Side-chain replacements in a minibinder designed against CymR

The target was the HTH-type transcriptional regulator CymR from Bacillota.

Target sequence: MRISAKGRYGLAAMIYLASGFEGQRFITVTSISEELDISKIYLEQVFSSFKKAGLVESAKGAGGGYRLLLPPDKVTVYDILSATEQTLFEKAKEFPGSRAKNIDRAIRETVVEAVDRAVADKLKSVTVYDLASAAEKYGTQDNIMFYI

Starting binder sequence: GGEERRRRRRRYYEYYYFLYYRLVNGIDDAEDEEVNELEDEVMAINDEELYEISEELDEALIVEDPERMARLLVRLAAL

Predicted starting complex, target first:
């Protein structure tokens, strides 16, 4: 499993959107771009994928932008990366006509598929709410560490 | 190589050239259907070499580096 630039910056953008969910506000791409220092053109690309995946909705006009369609505790890292990655977990091809078919199956089922399931389960257990809470906590720790 | 690889490369080139053109000209058009269609086609392609160059193109776009994007587009066309 690999995480692309789109995945990394997509996670950041979704954490930022979580801050506006309680007010149900649309957040402009300009605001996200300025806060995260990511080009607006790239953010539009990222949000296009999230809109297609049903994770955000858009609004046009001066008060427009993007907002989460679901509460932050219902949007997982798995949902986000599934929207940004071309293939999060590729299904391994079987050896065509292989005489070692039982060995191929043993490797696929015992190792490859089991590891993919474990990674998927972990990504499904972490929500945008969890990430936003962690980010806020680390910001607070930085402010008070060695303060006095 | 083959004709299929050339088609895949062309789709990536068209997509990233559109993004480059918008960057250079300051165009902010989130609802461009042509770009959305190209994005869908690119996202359906599973090609390791194109994936690797697309990561460099994304990084250049993120920081608004059109000179680097132009060099990468030349490299993409030569694949």
């Amino acid at each position: 499993m690999r995480i692309s630039a789109k995945g990394r910056y997509g996670l950041a953008a979704m954490i930022y959107l979580a801050s506006g969910f309680e007010g149900q506000r649309f957040i402009t791409v300009t605001s996200i771009s300025e806060e995260l220092d990511i080009s607006k053109i790239y953010l539009e690309q990222v949000f296009s994928s999230f809109k297609k995946a049903g994770l955000v909705e858009s609004a046009k006009g001066a008060g427009g932008g993007y907002r989460l369609l679901l509460p932050p505790d219902k949007v997982t890292v798995y949902d986000i990366l599934s929207a940004t990655e071309q293939t999060l977990f590729e299904k391994a091809k079987e050896f065509p006509g292989s005489r070692a078919k039982n060995i191929d199956r043993a490797i696929r089922e015992t190792v490859v598929e089991a590891v993919d399931r474990a990674v998927a389960d972990k990504l499904k257990s972490v929500t945008v709410y969890d990430l936003a809470s962690a980010a806020e906590k680390y910001g607070t720790q930085d402010n008070i560490m060695f303060y006095i | 190589g083959g004709e299929e690889r050339r088609r895949r490369r062309r789709r990536y080139y068209e997509y990233y050239y559109f993004l480059y053109y918008r960057l250079v000209n300051g165009i902010d058009d989130a609802e461009d259907e042509e770009v959305n269609e190209l994005e869908d086609e690119v996202m359906a392609i599973n090609d390791e070499e194109l994936y690797e160059i697309s990561e460099e193109l994304d990084e250049a776009l993120i920081v608004e580096d059109p000179e680097r994007m132009a060099r990468l587009l030349v490299r993409l066309a030569a694949l």

None of these binders was made or assayed, and all structures and binding effects are computed predictions.

1. The first step, Glu39Met, improved predicted binding. In the binder's second helix, Glu39 had formed salt bridges with the target's Lys6 and Lys52 and a hydrogen bond with its Ser48. Methionine instead rested against the target's Gln45 and Ser48, suggesting that a flexible, nonpolar side chain suited this site better than a charge that is costly to strip of water. The replacement was carried forward.

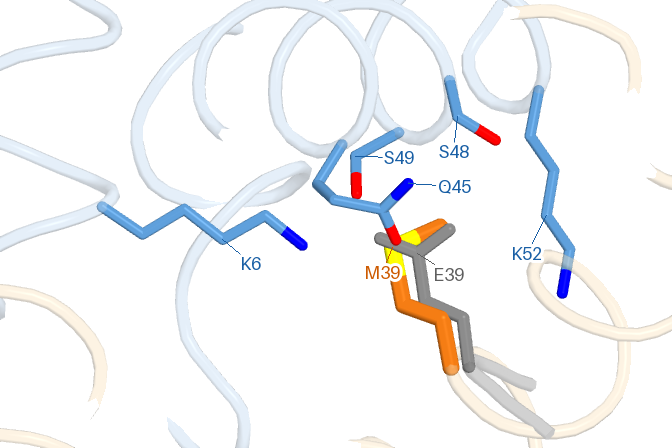
Glu39Met with the target's Lys6, Gln45, Ser48, Ser49 and Lys52, showing the old side chain in gray, the new in orange and target residues in blue. Dashes in these pictures mark polar contacts in a single prediction; some don't hold up in repeat predictions, and the text doesn't count them.

2. With Arg8Asn/Arg9Met/Phe18Arg/Arg75Glu, the complex was predicted to form more readily, and all four replacements were kept. These positions, in the binder's first and fourth helices, had no stable target contact before or after, and its Met43 lost packing against the target's Glu85 and Gln86. The contacts did not explain the gain, and no single replacement could be credited.

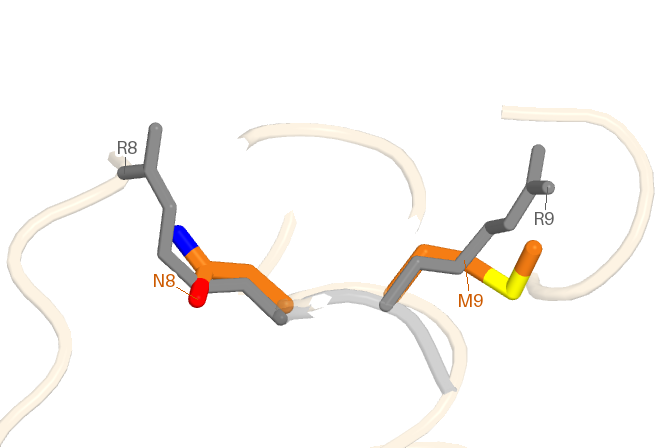
Arg8Asn/Arg9Met, with no target residue close enough to draw.

3. When Gly1Ser was applied, modelled binding remained about that of the best design so far. Neither residue engaged the target from the binder's N-terminus, and glycine was retained.

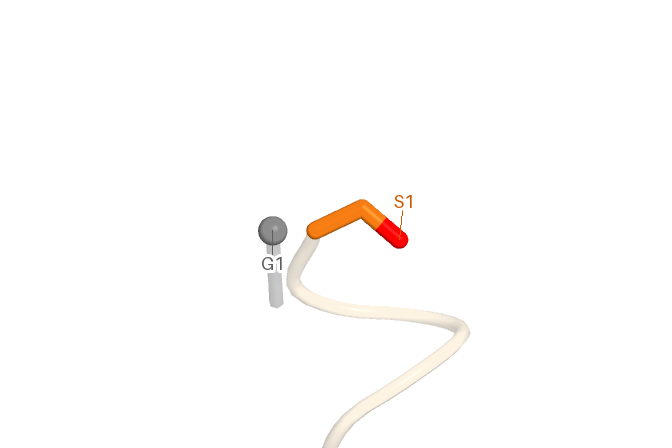
Gly1Ser, with no target residue within drawing range.

4. The outcome of Asp40Gly was essentially no change in predicted binding. Glycine removed the packing and salt bridge between the binder's second helix and the target's Lys52, so this ion pair appeared dispensable. Asp40 nevertheless stayed.

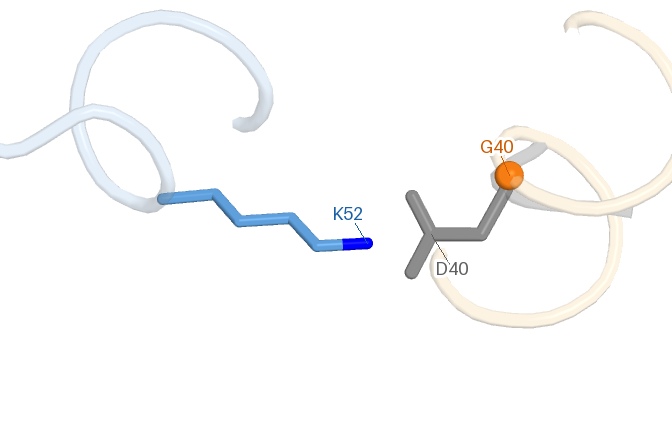
Asp40Gly beside the target's Lys52.

5. For Leu19Phe/Asn36Leu/Glu48Val/Glu55Leu, predicted affinity fell sharply, and the variant was discarded. Across three binder helices, the original residues had respectively contacted the target's Gln45, Ser48, Arg2, and Ser4 and Ala5. Three polar side chains had become nonpolar, unable to supply hydrogen bonds or a salt bridge, but without a reliable model of the complex the loss could not be apportioned.

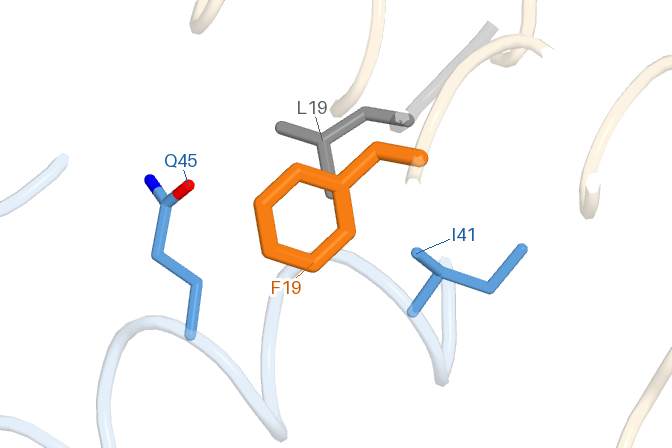
Leu19Phe with the target's Ile41 and Gln45.

6. With Leu23Phe/Ala30Ile/Glu55Arg/Ile62Phe, predicted binding also went down steeply, and the set was rejected. The binder could not be placed with confidence. Added bulk may have crowded the target's Ile41, which the binder's Leu23 had touched, or its Tyr9, Ile38 and Tyr42, which had accommodated Ile62. The charge reversal at binder position 55 was another possible cause.

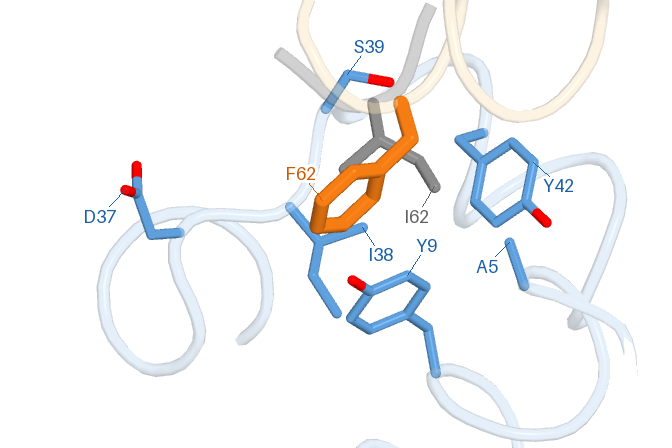
Ile62Phe among the target's Ala5, Tyr9, Asp37, Ile38, Ser39 and Tyr42.

7. Leu23Val left predicted binding largely unaffected. From the binder's first helix, valine still reached the target's Ile41, while the binder's Asp28 gained packing against the target's Lys40. A smaller aliphatic residue seemed sufficient, but leucine was kept.

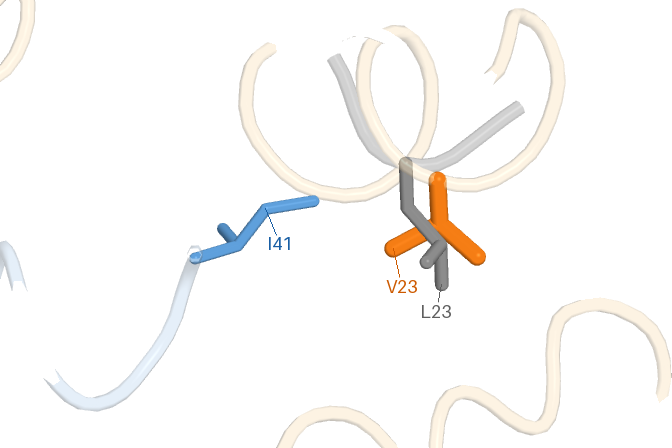
Leu23Val next to the target's Ile41.

8. After Ala30Phe/Val35Thr/Val42Asn/Asn46Tyr, the complex was expected to form less readily, and the set was dropped. In the binder's loops, Phe30 lay against the target's Glu44, which alanine had only grazed, and Tyr46 reached its Thr87. In the binder's second helix, Thr35 and Asn42 merely brushed the target's Gln45 and Gln86. The added contacts did not explain the decline, although exchanging two valines for polar residues may have weakened the binder's own packing.

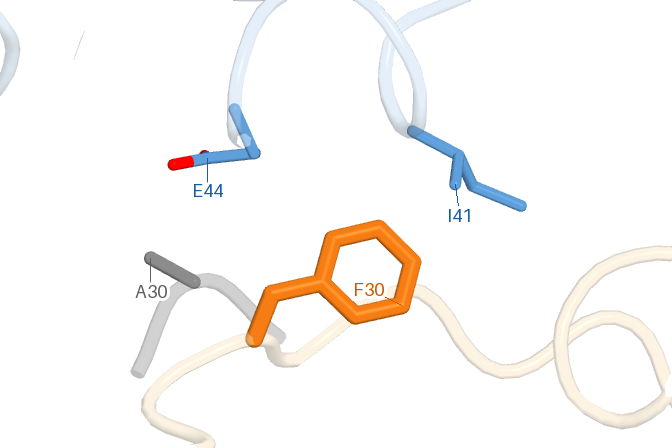
Ala30Phe with the target's Ile41 and Glu44.

9. When Leu19His/Glu31Pro/Met43Thr/Asp58Ala was applied, predicted binding weakened greatly, and the variant was abandoned. No dependable binding geometry emerged. Alanine could not reproduce the hydrogen bond from the binder's Asp58 to the target's Tyr42, and the packing of binder residues 19 and 43 against the target's Gln45 and Thr84 was also at risk. Proline may additionally have constrained the binder's loop.

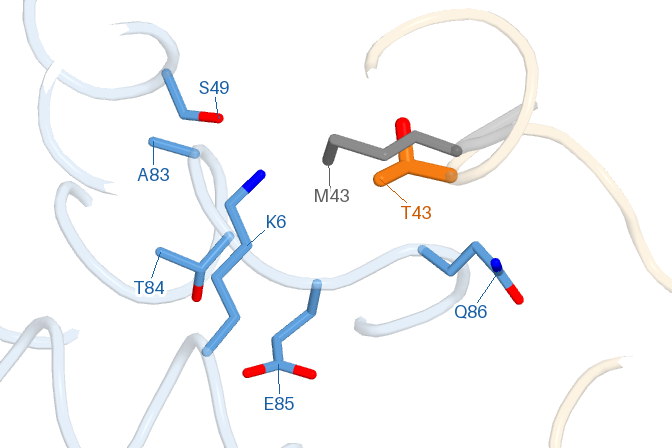
Met43Thr, laid onto the earlier design's pose, with the target's Lys6, Ser49 and Ala83 to Gln86.

10. The outcome of Ala30Glu/Glu41Asp/Met43Leu/Ile45Ser was little change in predicted binding, and the set was not adopted. Binder loop positions 30 and 45 lost marginal contacts with the target's Glu44 and Gln86, while position 41 still had none. Leucine at binder position 43 leaned on the target's Gln86 rather than Thr84, suggesting a tolerant part of the interface.

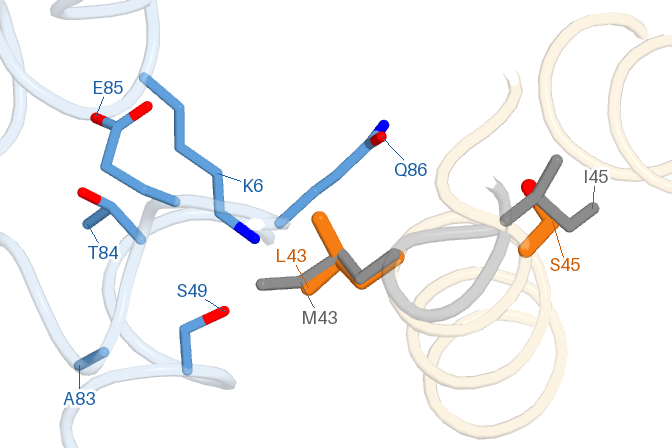
Met43Leu/Ile45Ser near the target's Lys6, Ser49 and Ala83 to Gln86.

11. For Ile62Asn, predicted affinity fell far below that of the best design so far. In the binder's third helix, isoleucine had nestled against the target's Tyr9, Ile38 and Tyr42, with a main-chain hydrogen bond to its Ser39. Asparagine kept those neighbours and added a hydrogen bond to Tyr9, but the binder's Asp58 lost its bond to the target's Tyr42. A polar amide was probably a poor substitute for hydrocarbon in this hydrophobic patch, and Ile62 stayed.

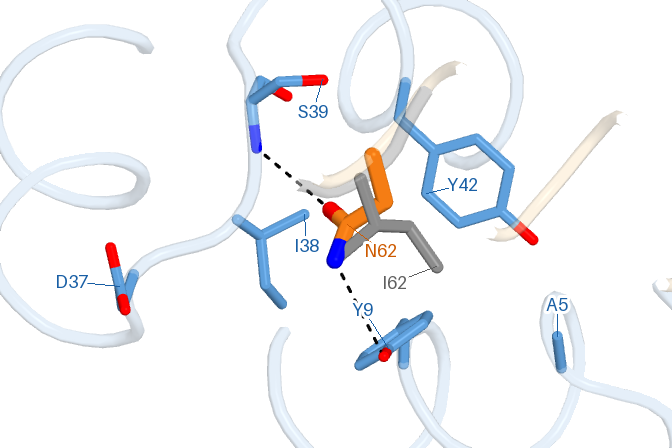
Ile62Asn among the target's Ala5, Tyr9, Asp37, Ile38, Ser39 and Tyr42.

12. With Met43Leu/Ile45Val/Tyr51Arg/Glu64Met, predicted binding went down, and the set was rejected. Tyr51, in the binder's third helix, had lain against the target's Arg2 and Ser4, whereas arginine formed a hydrogen bond with its Gln86 and a salt bridge with its Glu90. Binder positions 45 and 64 kept their contacts, and Leu43 made only glancing ones. Losing the aromatic packing was a plausible cause, though it was not tested alone.

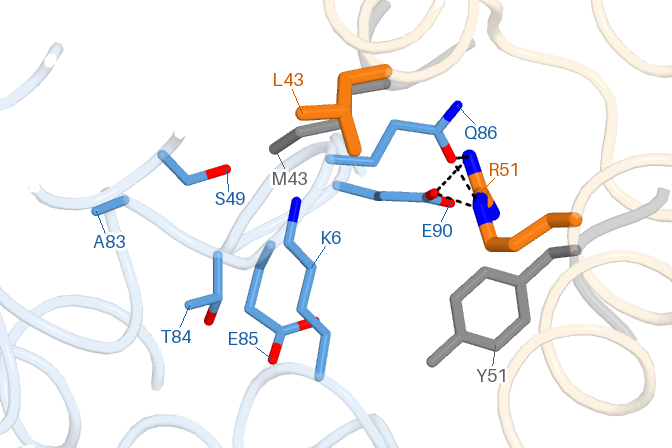
Met43Leu/Tyr51Arg with the target's Lys6, Ser49, Ala83 to Gln86 and Glu90.

13. Leu19Phe alone gave much poorer predicted binding and was discarded. Leucine, in the binder's first helix, had rested on the target's Gln45. Phenylalanine reached Ile41 as well, and the binder's Arg22 gained a salt bridge with the target's Glu44, but the binder's Met39 lost its contact with Gln45. The ring may have disturbed a fit that depended on leucine's shape, and this replacement could by itself have accounted for step 5.

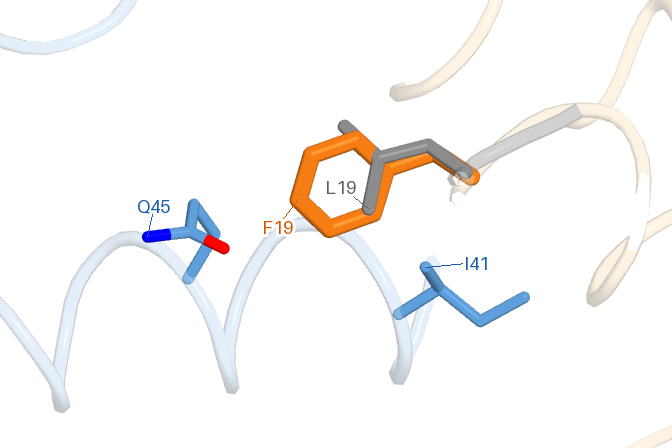
Leu19Phe beside the target's Ile41 and Gln45.

14. After Leu19Asn/Arg22Tyr/Glu31Ala/Glu55Ala, the complex was predicted to form far less readily, and the set was dropped. The binder shifted, leaving its residues 19, 22 and 55 without stable target contacts and Ala31 only skimming the target's Ser48. The binder's Tyr51 also lost the target's Ser4, and its Asp58 lost the hydrogen bond to Tyr42. Weakening the first and third helices' contacts together may have unseated it.

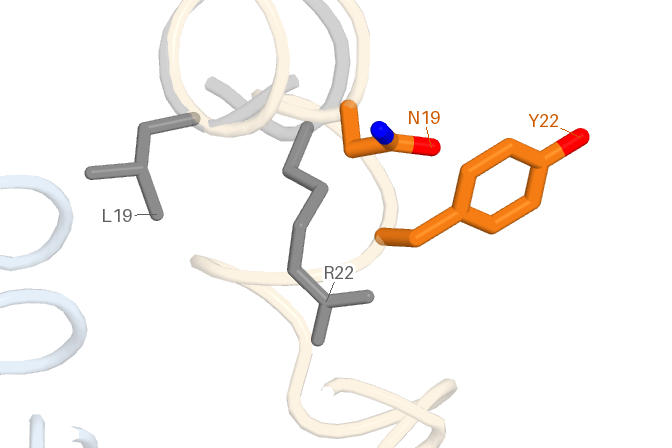
Leu19Asn/Arg22Tyr, with the old binder laid onto the new pose and no target residue near enough to draw.

15. When Glu55Val was applied, modelled binding weakened severely, so glutamate was retained. From the binder's third helix, it had packed against the target's Ser4 and hydrogen-bonded to the backbone of Ala5; valine did neither. The binder's Tyr51, Asp58 and Glu59 also lost interactions with the target's Ser4, Tyr42 and Arg8, respectively. A carboxylate is well suited to accepting a backbone hydrogen bond near the start of a target helix, and this one probably positioned the whole binder helix.

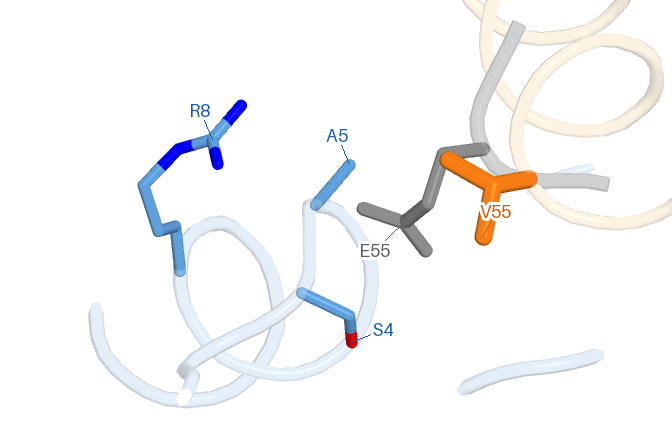
Glu55Val with the target's Ser4, Ala5 and Arg8.

16. The outcome of Tyr12Arg/Leu23Phe/Ile27Met/Glu48Asp was a large predicted loss, and the set was rejected. The binder's Asp48 preserved the salt bridge to the target's Arg2, and position 12 still made no stable contact. The binder's Phe23 only grazed the target's Ile41 and Met27 lost touch with it, although Leu19 now reached it. Poorer packing there may have contributed, but no replacement was isolated.

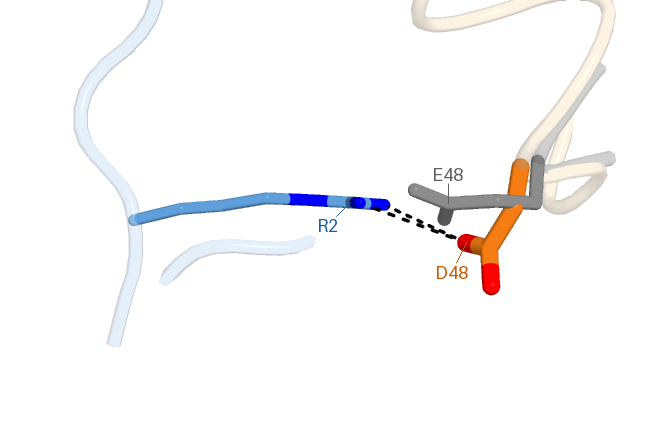
Glu48Asp beside the target's Arg2.

17. For Ile27Glu/Glu41Asp/Met43Leu/Glu64Ala, predicted affinity stayed roughly level, and the set was not adopted. In the binder's loops, position 27 lost its faint contact with the target's Ile41, and Ala64 kept only a trace of the packing on its Ser39. The binder's Asp41 made no stable contact and Leu43 only light ones, so these positions appeared peripheral.

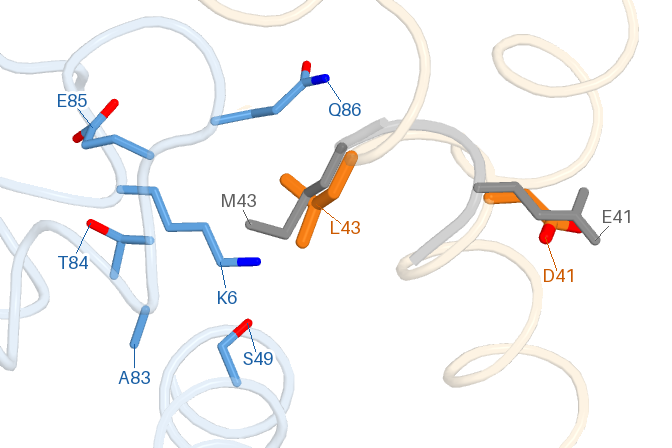
Met43Leu/Glu41Asp near the target's Lys6, Ser49 and Ala83 to Gln86.

The best design overall was that of step 2, carrying Arg8Asn/Arg9Met/Phe18Arg/Glu39Met/Arg75Glu. Its interface was modelled with confidence, and it was predicted to bind far better than the starting design.

Final binder sequence: GGEERRRNMRRYYEYYYRLYYRLVNGIDDAEDEEVNELMDEVMAINDEELYEISEELDEALIVEDPERMARLLVELAAL

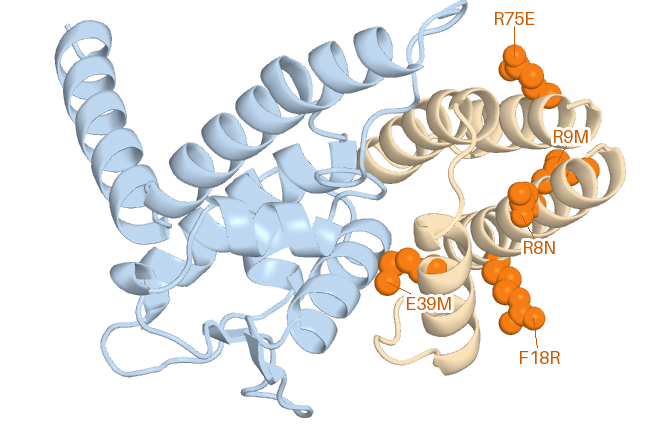
The final complex, with the target in pale blue, the binder in pale orange and side chains that differ from the start as orange spheres.

The predictions favored a binder anchored by its third helix: a hydrophobic Ile62 against the target's Tyr9, Ile38 and Tyr42, and a carboxylate from Glu55 at the backbone of the target's Ala5. Less direct evidence supported the binder's Asp58 bonding to the target's Tyr42 and its aromatic Tyr51 covering the target's Arg2 and Ser4. Around the target's Gln45, they favored the nonpolar Leu19 and Met39, and at its Ile41, leucine or valine from binder position 23. Binder positions 1, 27, 40, 41, 43 and 64 tolerated some change. The predictions argued against a polar residue at binder position 62, loss of the glutamate at 55, and phenylalanine at 19 or, less certainly, at 23; extra contacts elsewhere did not make up for disturbing these sites.